The target is a Rieske domain-containing protein from Porphyromonas sp. COT-239 OH1446.

Target sequence: MPVHYELHLADPRFRPLSTPGGVVLITQAETSIDALGLGGLIVVRSPLEADRFFAYDLACPLERSREHRLHLDELEAVCETCHSHFDLLSGHGAPLSGPAESPLGRYRALYDRDRGVVSIRP

Starting binder: MNKMEELLEEAKEYAEKDRTFKRLYDFFKEWYEENKDKLSEEELDEIAERMRELFLSVVKSKSQ

Co-folded model of the target and the binder:
């Protein structure tokens, strides 16, 4: 999936990412070069590794459409259509329960500490 | 007892009462068992502090 986004950590919208295990959702492109995968992006600060982030596709991997965006339920992403639950904390997006057998779509999250930017790439 | 073991002991009590805390406890414990022999005590303590920060954020969110 095409993915291109630059997340500026100083932006108040992304304040949850200042905390281990913090999560934000990105569903609106802001520049003409932004691409947000199939359903949008889930970005998580690693609870284990300093200065590490994970990025996932917000579309359910079983339903695979923009109309089946996952939602957050505490520490998991959940599909309301197929009722699959996915882990967000480990960086793998593994299915925890329900019919989905494939993990979340995953993207590279490249942290530039000097600029305070997380670049999301395929 | 090191900081990771203190955190696990505290989280276990919450995990007995709430499924979100159970998932968090299982995540912390599985990681610790796999990695405790691969890292220095100082490295483990740093990770435990980040895990504790996450644990406390969930406690706060559920107390509202």
């Amino acid at each position: 999936m095409p993915v291109h986004y630059e997340l500026h950590l100083a932006d108040p919208r992304f304040r949850p990412l200042s905390t281990p295990g913090g999560v934000v959702l990105i569903t609106q492109a802001e520049t003409s070069i932004d691409a947000l995968g199939l359903g949008g992006l889930i970005v998580v600060r690693s609870p284990l590794e300093a200065d590490r982030f994970f990025a996932y596709d917000l579309a359910c991997p079983l339903e695979r459409s923009r109309e089946h965006r996952l939602h957050l339920d505490e520490l998991e992403a959940v599909c309301e259509t197929c009722h699959s639950h996915f882990d967000l904390l480990s960086g793998h997006g593994a299915p925890l329960s329900g019919p989905a057998e494939s993990p979340l779509g995953r993207y590279r999250a490249l942290y530039d500490r000097d600029r305070g930017v997380v670049s999301i790439r395929p | 007892m090191n900081k990771m073991e203190e955190l696990l002991e505290e989280a276990k009590e919450y995990a007995e009462k709430d499924r979100t805390f159970k998932r968090l406890y299982d995540f912390f414990k599985e990681w610790y068992e796999e990695n405790k022999d691969k890292l220095s005590e100082e490295e483990l303590d740093e990770i435990a502090e980040r895990m504790r920060e996450l644990f406390l954020s969930v406690v706060k969110s559920k107390s509202q």

All structures and binding effects here come from calculation, not experiment.

The first candidate combines R23L, F27L and M51A. In the starting binder, Arg23 forms a salt bridge with target Glu76, Phe27 rests on target Pro47, Leu48, Leu89 and Ser90, and Met51 touches target Leu48. Computed binding goes down sharply. Leu23 lies against target Glu76 and Leu96, Leu27 misses Ser90, and Ala51 has no lasting contact. Binder Arg50 also loses its hydrogen bond to the target's Leu48 backbone, suggesting that the damage spreads.

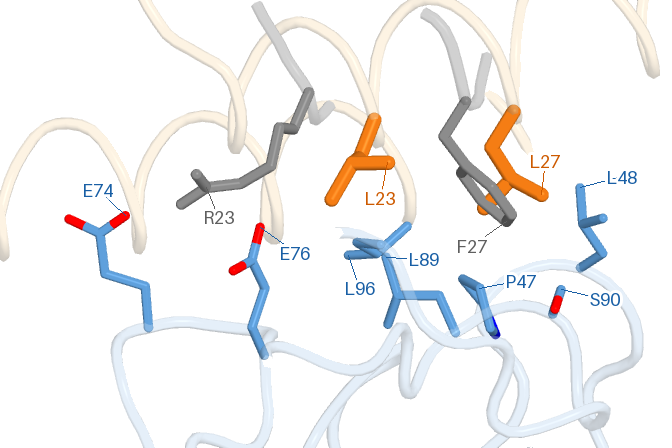
F27L and R23L near target Pro47, Leu48, Glu76 and Leu89, with old side chains gray, new ones orange and target residues blue. Each close-up shows one of several predicted models, with close polar atoms joined by dashes; the discussion ignores those that don't recur across predictions.

The next candidate takes only R23L and M51A, replacing the same partners of target Glu76 and Leu48. It is superior by the score and becomes the baseline. Leu23 meets target Glu76 and Leu89, and binder Phe28 gains target Pro47 and Leu48. Nonpolar packing may compensate for the lost salt bridge. The comparison implicates F27L in the previous drop.

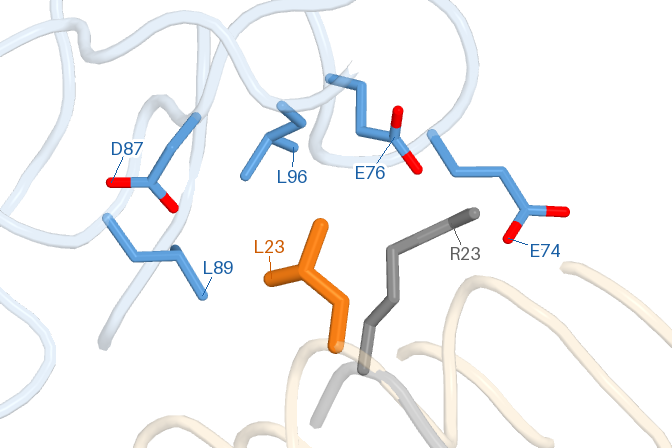
R23L with target Glu76, Leu89 and Leu96.

R19K, E53Q and L54A come together. Binder Arg19 now supplies the salt bridge to target Glu76, Glu53 touches target Thr19 and Pro20, and Leu54 touches target Pro20, Gly21 and Leu75. The set is predicted to be very harmful. Lys19 pairs with target Asp73 instead, while Gln53 and Ala54 keep only Pro20. Losing the Glu76 pairing may contribute, but no substitution is isolated.

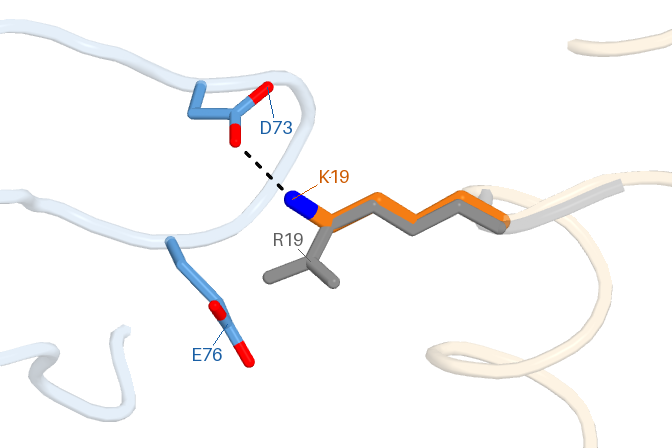
R19K with target Asp73 and Glu76, the old binder overlaid on the new pose.

R50T replaces an arginine that lies on target Pro20 and Ala50 and hydrogen-bonds to the target's Leu48 backbone. It is computed to be strongly unfavorable. Thr50 retains only Pro20, which binder Glu53 and Leu54 both lose. In this setting, the shorter side chain apparently cannot hold both target loops.

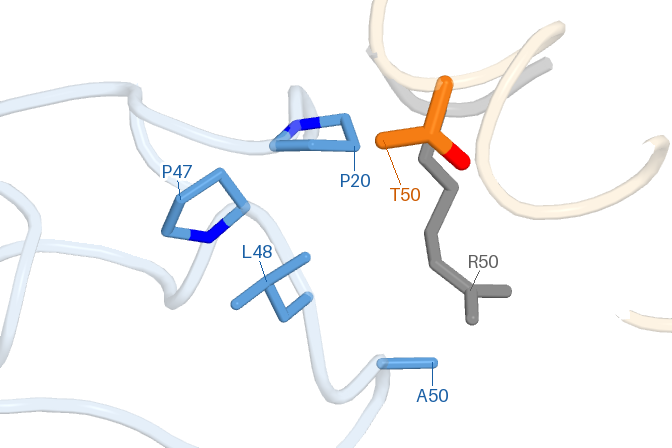
R50T with target Pro20, Pro47, Leu48 and Ala50.

R19Q and L54Y alter the binder's link to target Glu76 and its leucine against target Pro20, Gly21 and Leu75. The pair is predicted to be harmless, with no real gain, so the baseline stands. Gln19 makes no stable contact, while Tyr54 trades Leu75 for target Pro47 and Leu89. The ring's packing may offset the missing salt bridge.

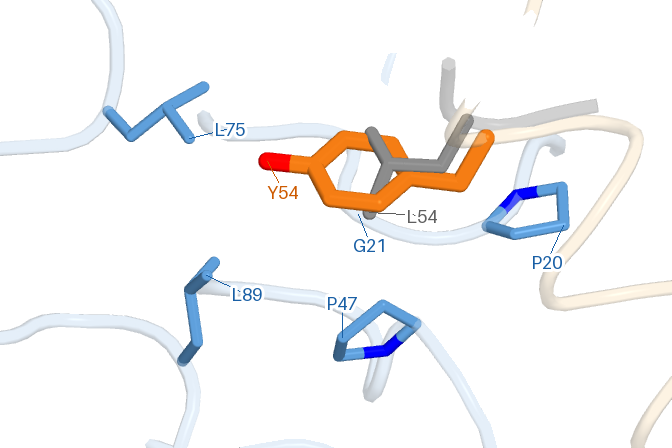
L54Y with target Pro20, Gly21, Pro47, Leu75 and Leu89.

L54A alone trims that same leucine beside target Pro20, Gly21 and Leu75. Computed binding goes up, and the substitution is carried forward. Ala54 sits on target Pro20 and Pro47, while binder Leu24, Ile47 and Arg50 gain target Leu89, Leu48 and Glu49, respectively. A methyl group may let the helices settle closer. The earlier loss with L54A therefore probably involves its companion substitutions.

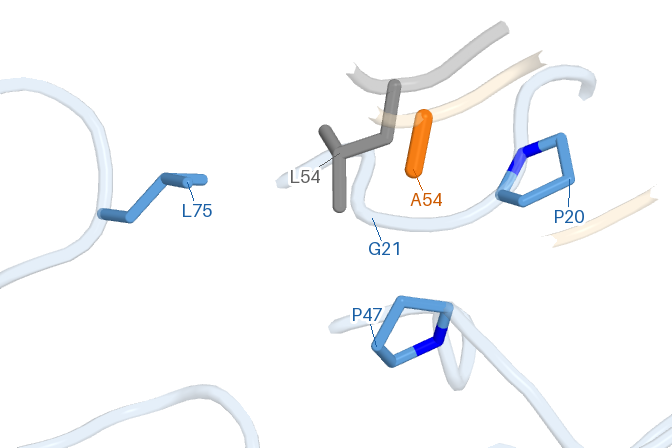
L54A with target Pro20, Gly21, Pro47 and Leu75.

R19M and F27L replace the arginine paired with target Glu76 and the ring on target Pro47, Leu48, Leu89 and Ser90. This candidate is inferior by the score. Leu27 keeps all four partners, but Met19 only grazes Glu76, and binder Phe28 leaves Pro47. Methionine cannot form the salt bridge, though either substitution could be responsible.

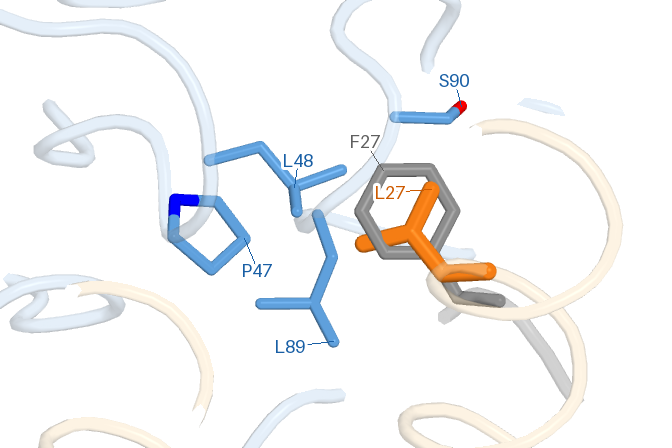
F27L with target Pro47, Leu48, Leu89 and Ser90.

F27L by itself removes the ring from those four target residues. It is expected to hurt considerably. Leu27 reaches only target Pro47 and Leu48, and a backbone hydrogen bond between binder Ala51 and target Pro47 disappears. Leucine seems to cover this patch less reliably than phenylalanine. Why it fares less badly alongside R19M is unclear.

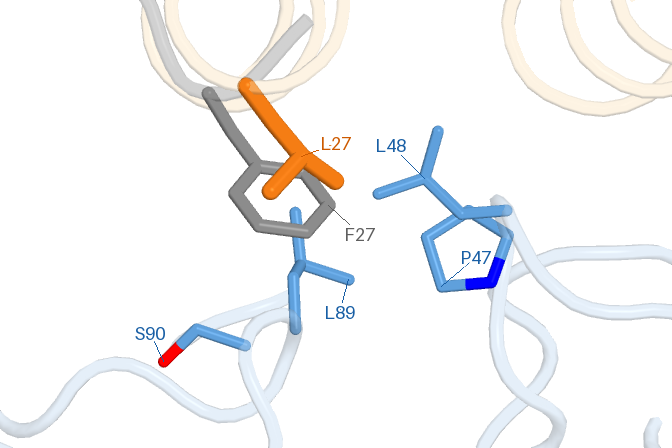
F27L alone, with target Pro47, Leu48, Leu89 and Ser90.

Next come L23E, I47T and A54I. Binder Leu23 touches target Glu76 and Leu96, Ile47 touches target Leu48, and Ala54 touches target Pro20 and Pro47. Computed binding falls steeply, and no reliable arrangement of the complex emerges. Repulsion between the new glutamate and target Glu76 is plausible, but there are no trustworthy contacts to check.

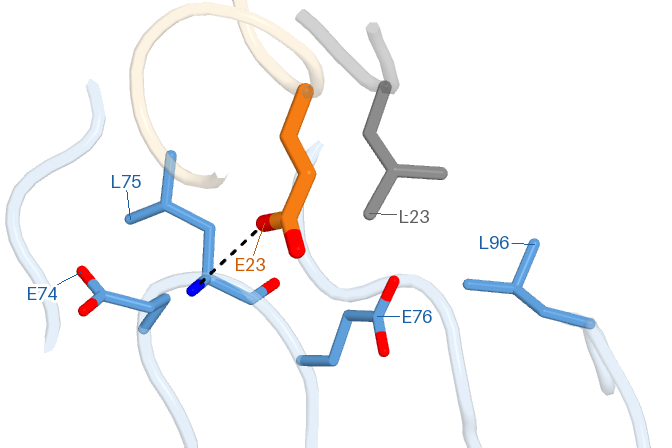
L23E with target Glu74, Leu75, Glu76 and Leu96.

R19E, R50N and A51P change three polar attachments: binder Arg19 to target Glu76, Arg50 to the target's Leu48 backbone, and Ala51 to the target's Pro47 backbone. The combination is computed to be highly unfavorable, and its placement on the target is again uncertain. Glu19 could repel target Glu76, while proline lacks a backbone NH and may distort the helix.

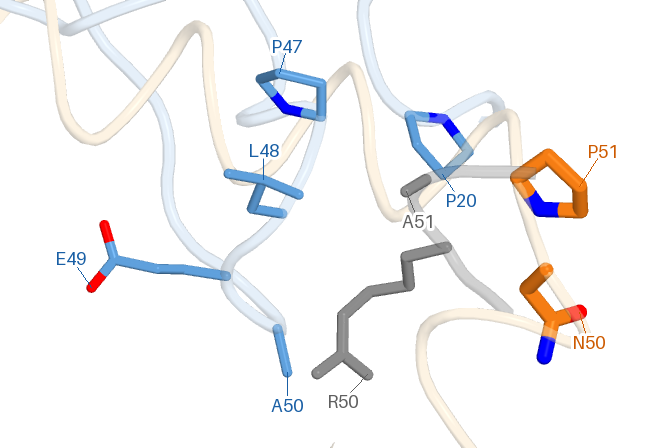
R50N and A51P near target Pro20, Pro47 and Leu48, the variant overlaid on the earlier design's pose.

Another candidate carries L24F, I47T and A51V. Binder Leu24 contacts target Leu75 and Leu89, Ile47 meets target Leu48, and Ala51 has its backbone bond to target Pro47. It is far inferior by the score. Phe24 keeps only Leu75, Thr47 stays on Leu48, and Val51 merely brushes Pro47 and Leu48. Binder Thr20 also loses its hydrogen bond to target Glu74, so the added bulk may shift the whole binder.

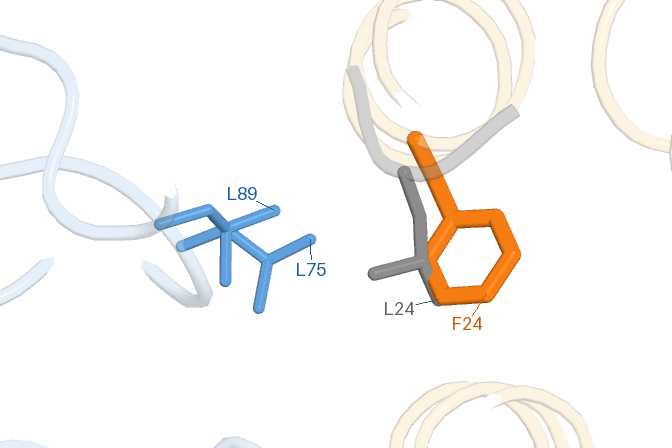
L24F with target Leu75 and Leu89.

F27L, I47T and R50T all change residues touching target Leu48. Binder Phe27 also covers target Pro47, Leu89 and Ser90, and Arg50 reaches target Pro20, Glu49 and Ala50. Together they are predicted to be helpful, giving a new baseline. Leu27 keeps all four partners, Thr47 stays on Leu48, and Thr50 packs against Pro20, Leu48 and Ala50. F27L and R50T each lowered predicted binding alone, so perhaps these smaller side chains fit only when their neighbors shrink too.

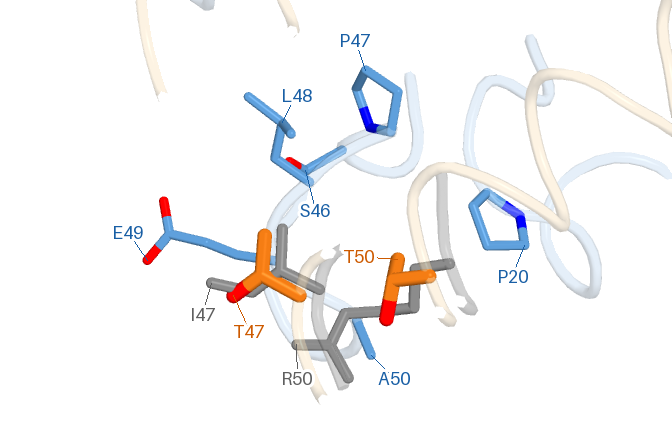
R50T and I47T near target Pro20, Pro47, Leu48 and Ala50.

E53R reverses the charge of a binder residue resting on target Pro20. It is expected to hurt badly, and the complex has no dependable predicted geometry. The contacts do not explain this, since Glu53 has no salt bridge with the target to lose.

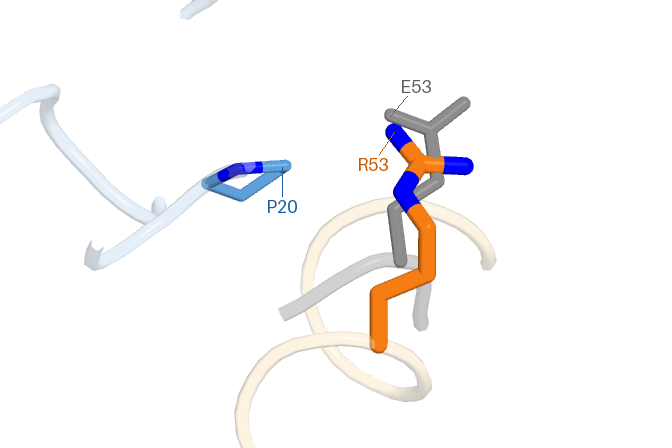
E53R with target Pro20.

R19K replaces an arginine that, in this baseline, both pairs with target Glu76 and hydrogen-bonds to target His85. Computed binding goes down. Lys19 hardly reaches Glu76, and binder Thr50 loses target Ala50. Lysine keeps the charge, but its single amino group is probably less able than arginine's broad guanidinium to engage both partners.

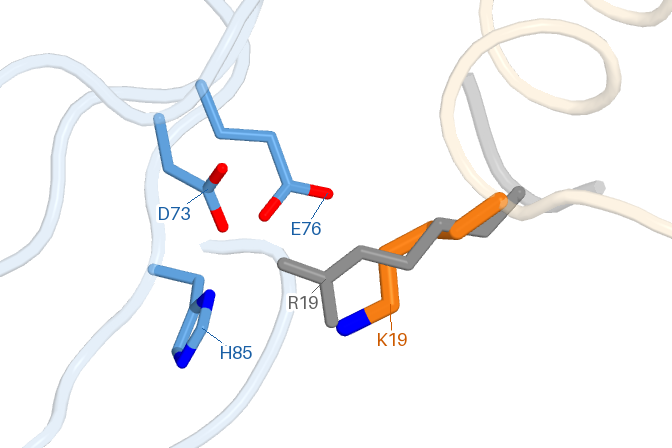
R19K with target Asp73, Glu76 and His85.

A11M, R19K and E46K pair that change at the Glu76 and His85 site of the target with two at binder positions lacking consistent target contacts. Computed binding is about unchanged, and none is kept. Lys19 now forms the Glu76 salt bridge, and binder Phe28 regains target Pro47. Met11 and Lys46 make no lasting target contact, so any compensation is presumably indirect.

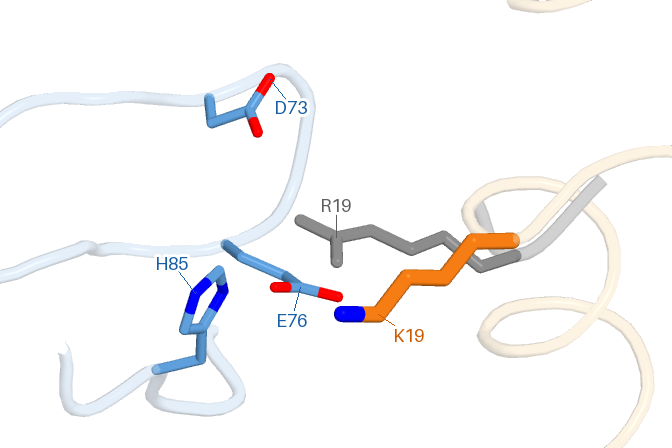
R19K from the triple substitution, with target Asp73, Glu76 and His85.

E9A changes a residue in the binder's first helix that has no regular target partner. It is predicted to be harmless but no better, and the baseline stays. Ala9 likewise makes no contact, which probably explains the indifference.

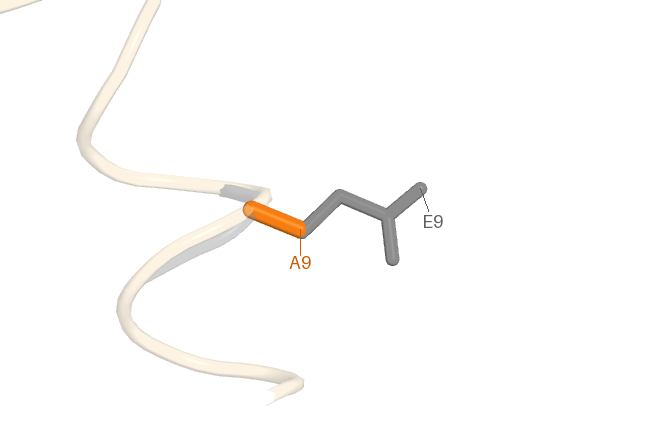
E9A, with no target residue near enough to draw.

Y14H changes another first-helix residue without a stable target contact. It is level with the baseline by the score and is not adopted. His14 also stays off the target, consistent with the other two helices doing the binding.

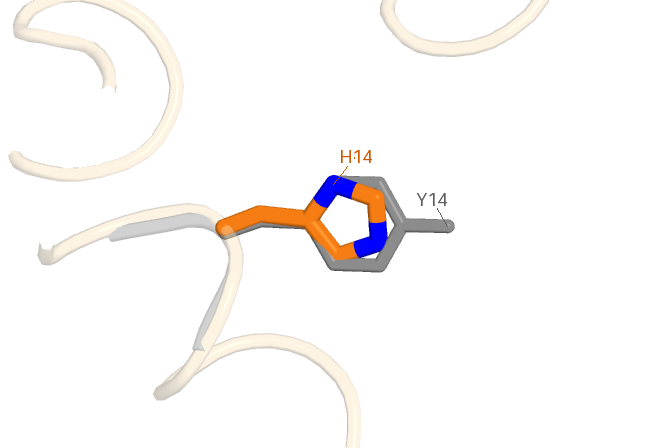
Y14H, with no target residue within drawing range.

The best design carries R23L, F27L, I47T, R50T, M51A and L54A. It is predicted to bind far better than the start, with a confidently modelled interface.

Final binder: MNKMEELLEEAKEYAEKDRTFKLLYDLFKEWYEENKDKLSEEELDETAETAREAFLSVVKSKSQ

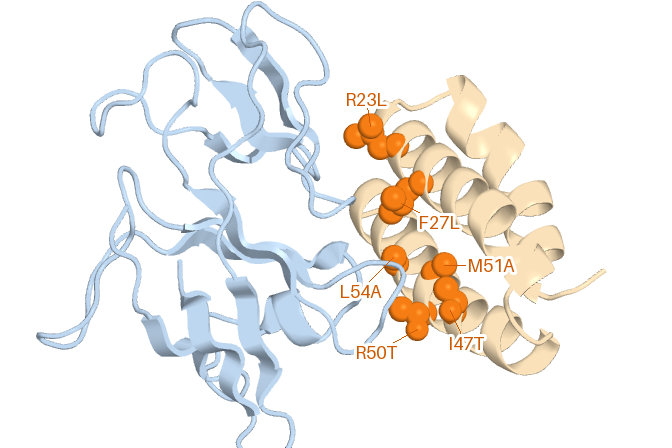
The final complex, with the target pale blue, the binder pale orange and side chains that differ from the start as orange spheres.

The predictions favor a largely nonpolar face over target Pro20, Pro47, Leu48, Leu75 and Leu89. Binder Leu24, Leu27, Phe28 and Trp31 cover much of it, with Leu23 extending toward target Leu96. On the neighboring helix, compact Thr47, Thr50, Ala51 and Ala54 suit the target's loops, and Ala51 makes a backbone hydrogen bond to target Pro47. Leu27, Thr47 and Thr50 are favored as a set; without that context, phenylalanine at 27 and arginine at 50 fare better.

At the acidic edge, the predictions favor binder Arg19 against target Glu76 and His85. Binder Thr20 and Lys62 engage target Glu74, though neither is varied. Avoid arginine at binder position 53. On weaker evidence from combined substitutions, also avoid acidic residues at binder positions 19 and 23, added bulk at 24, and valine or proline at 51.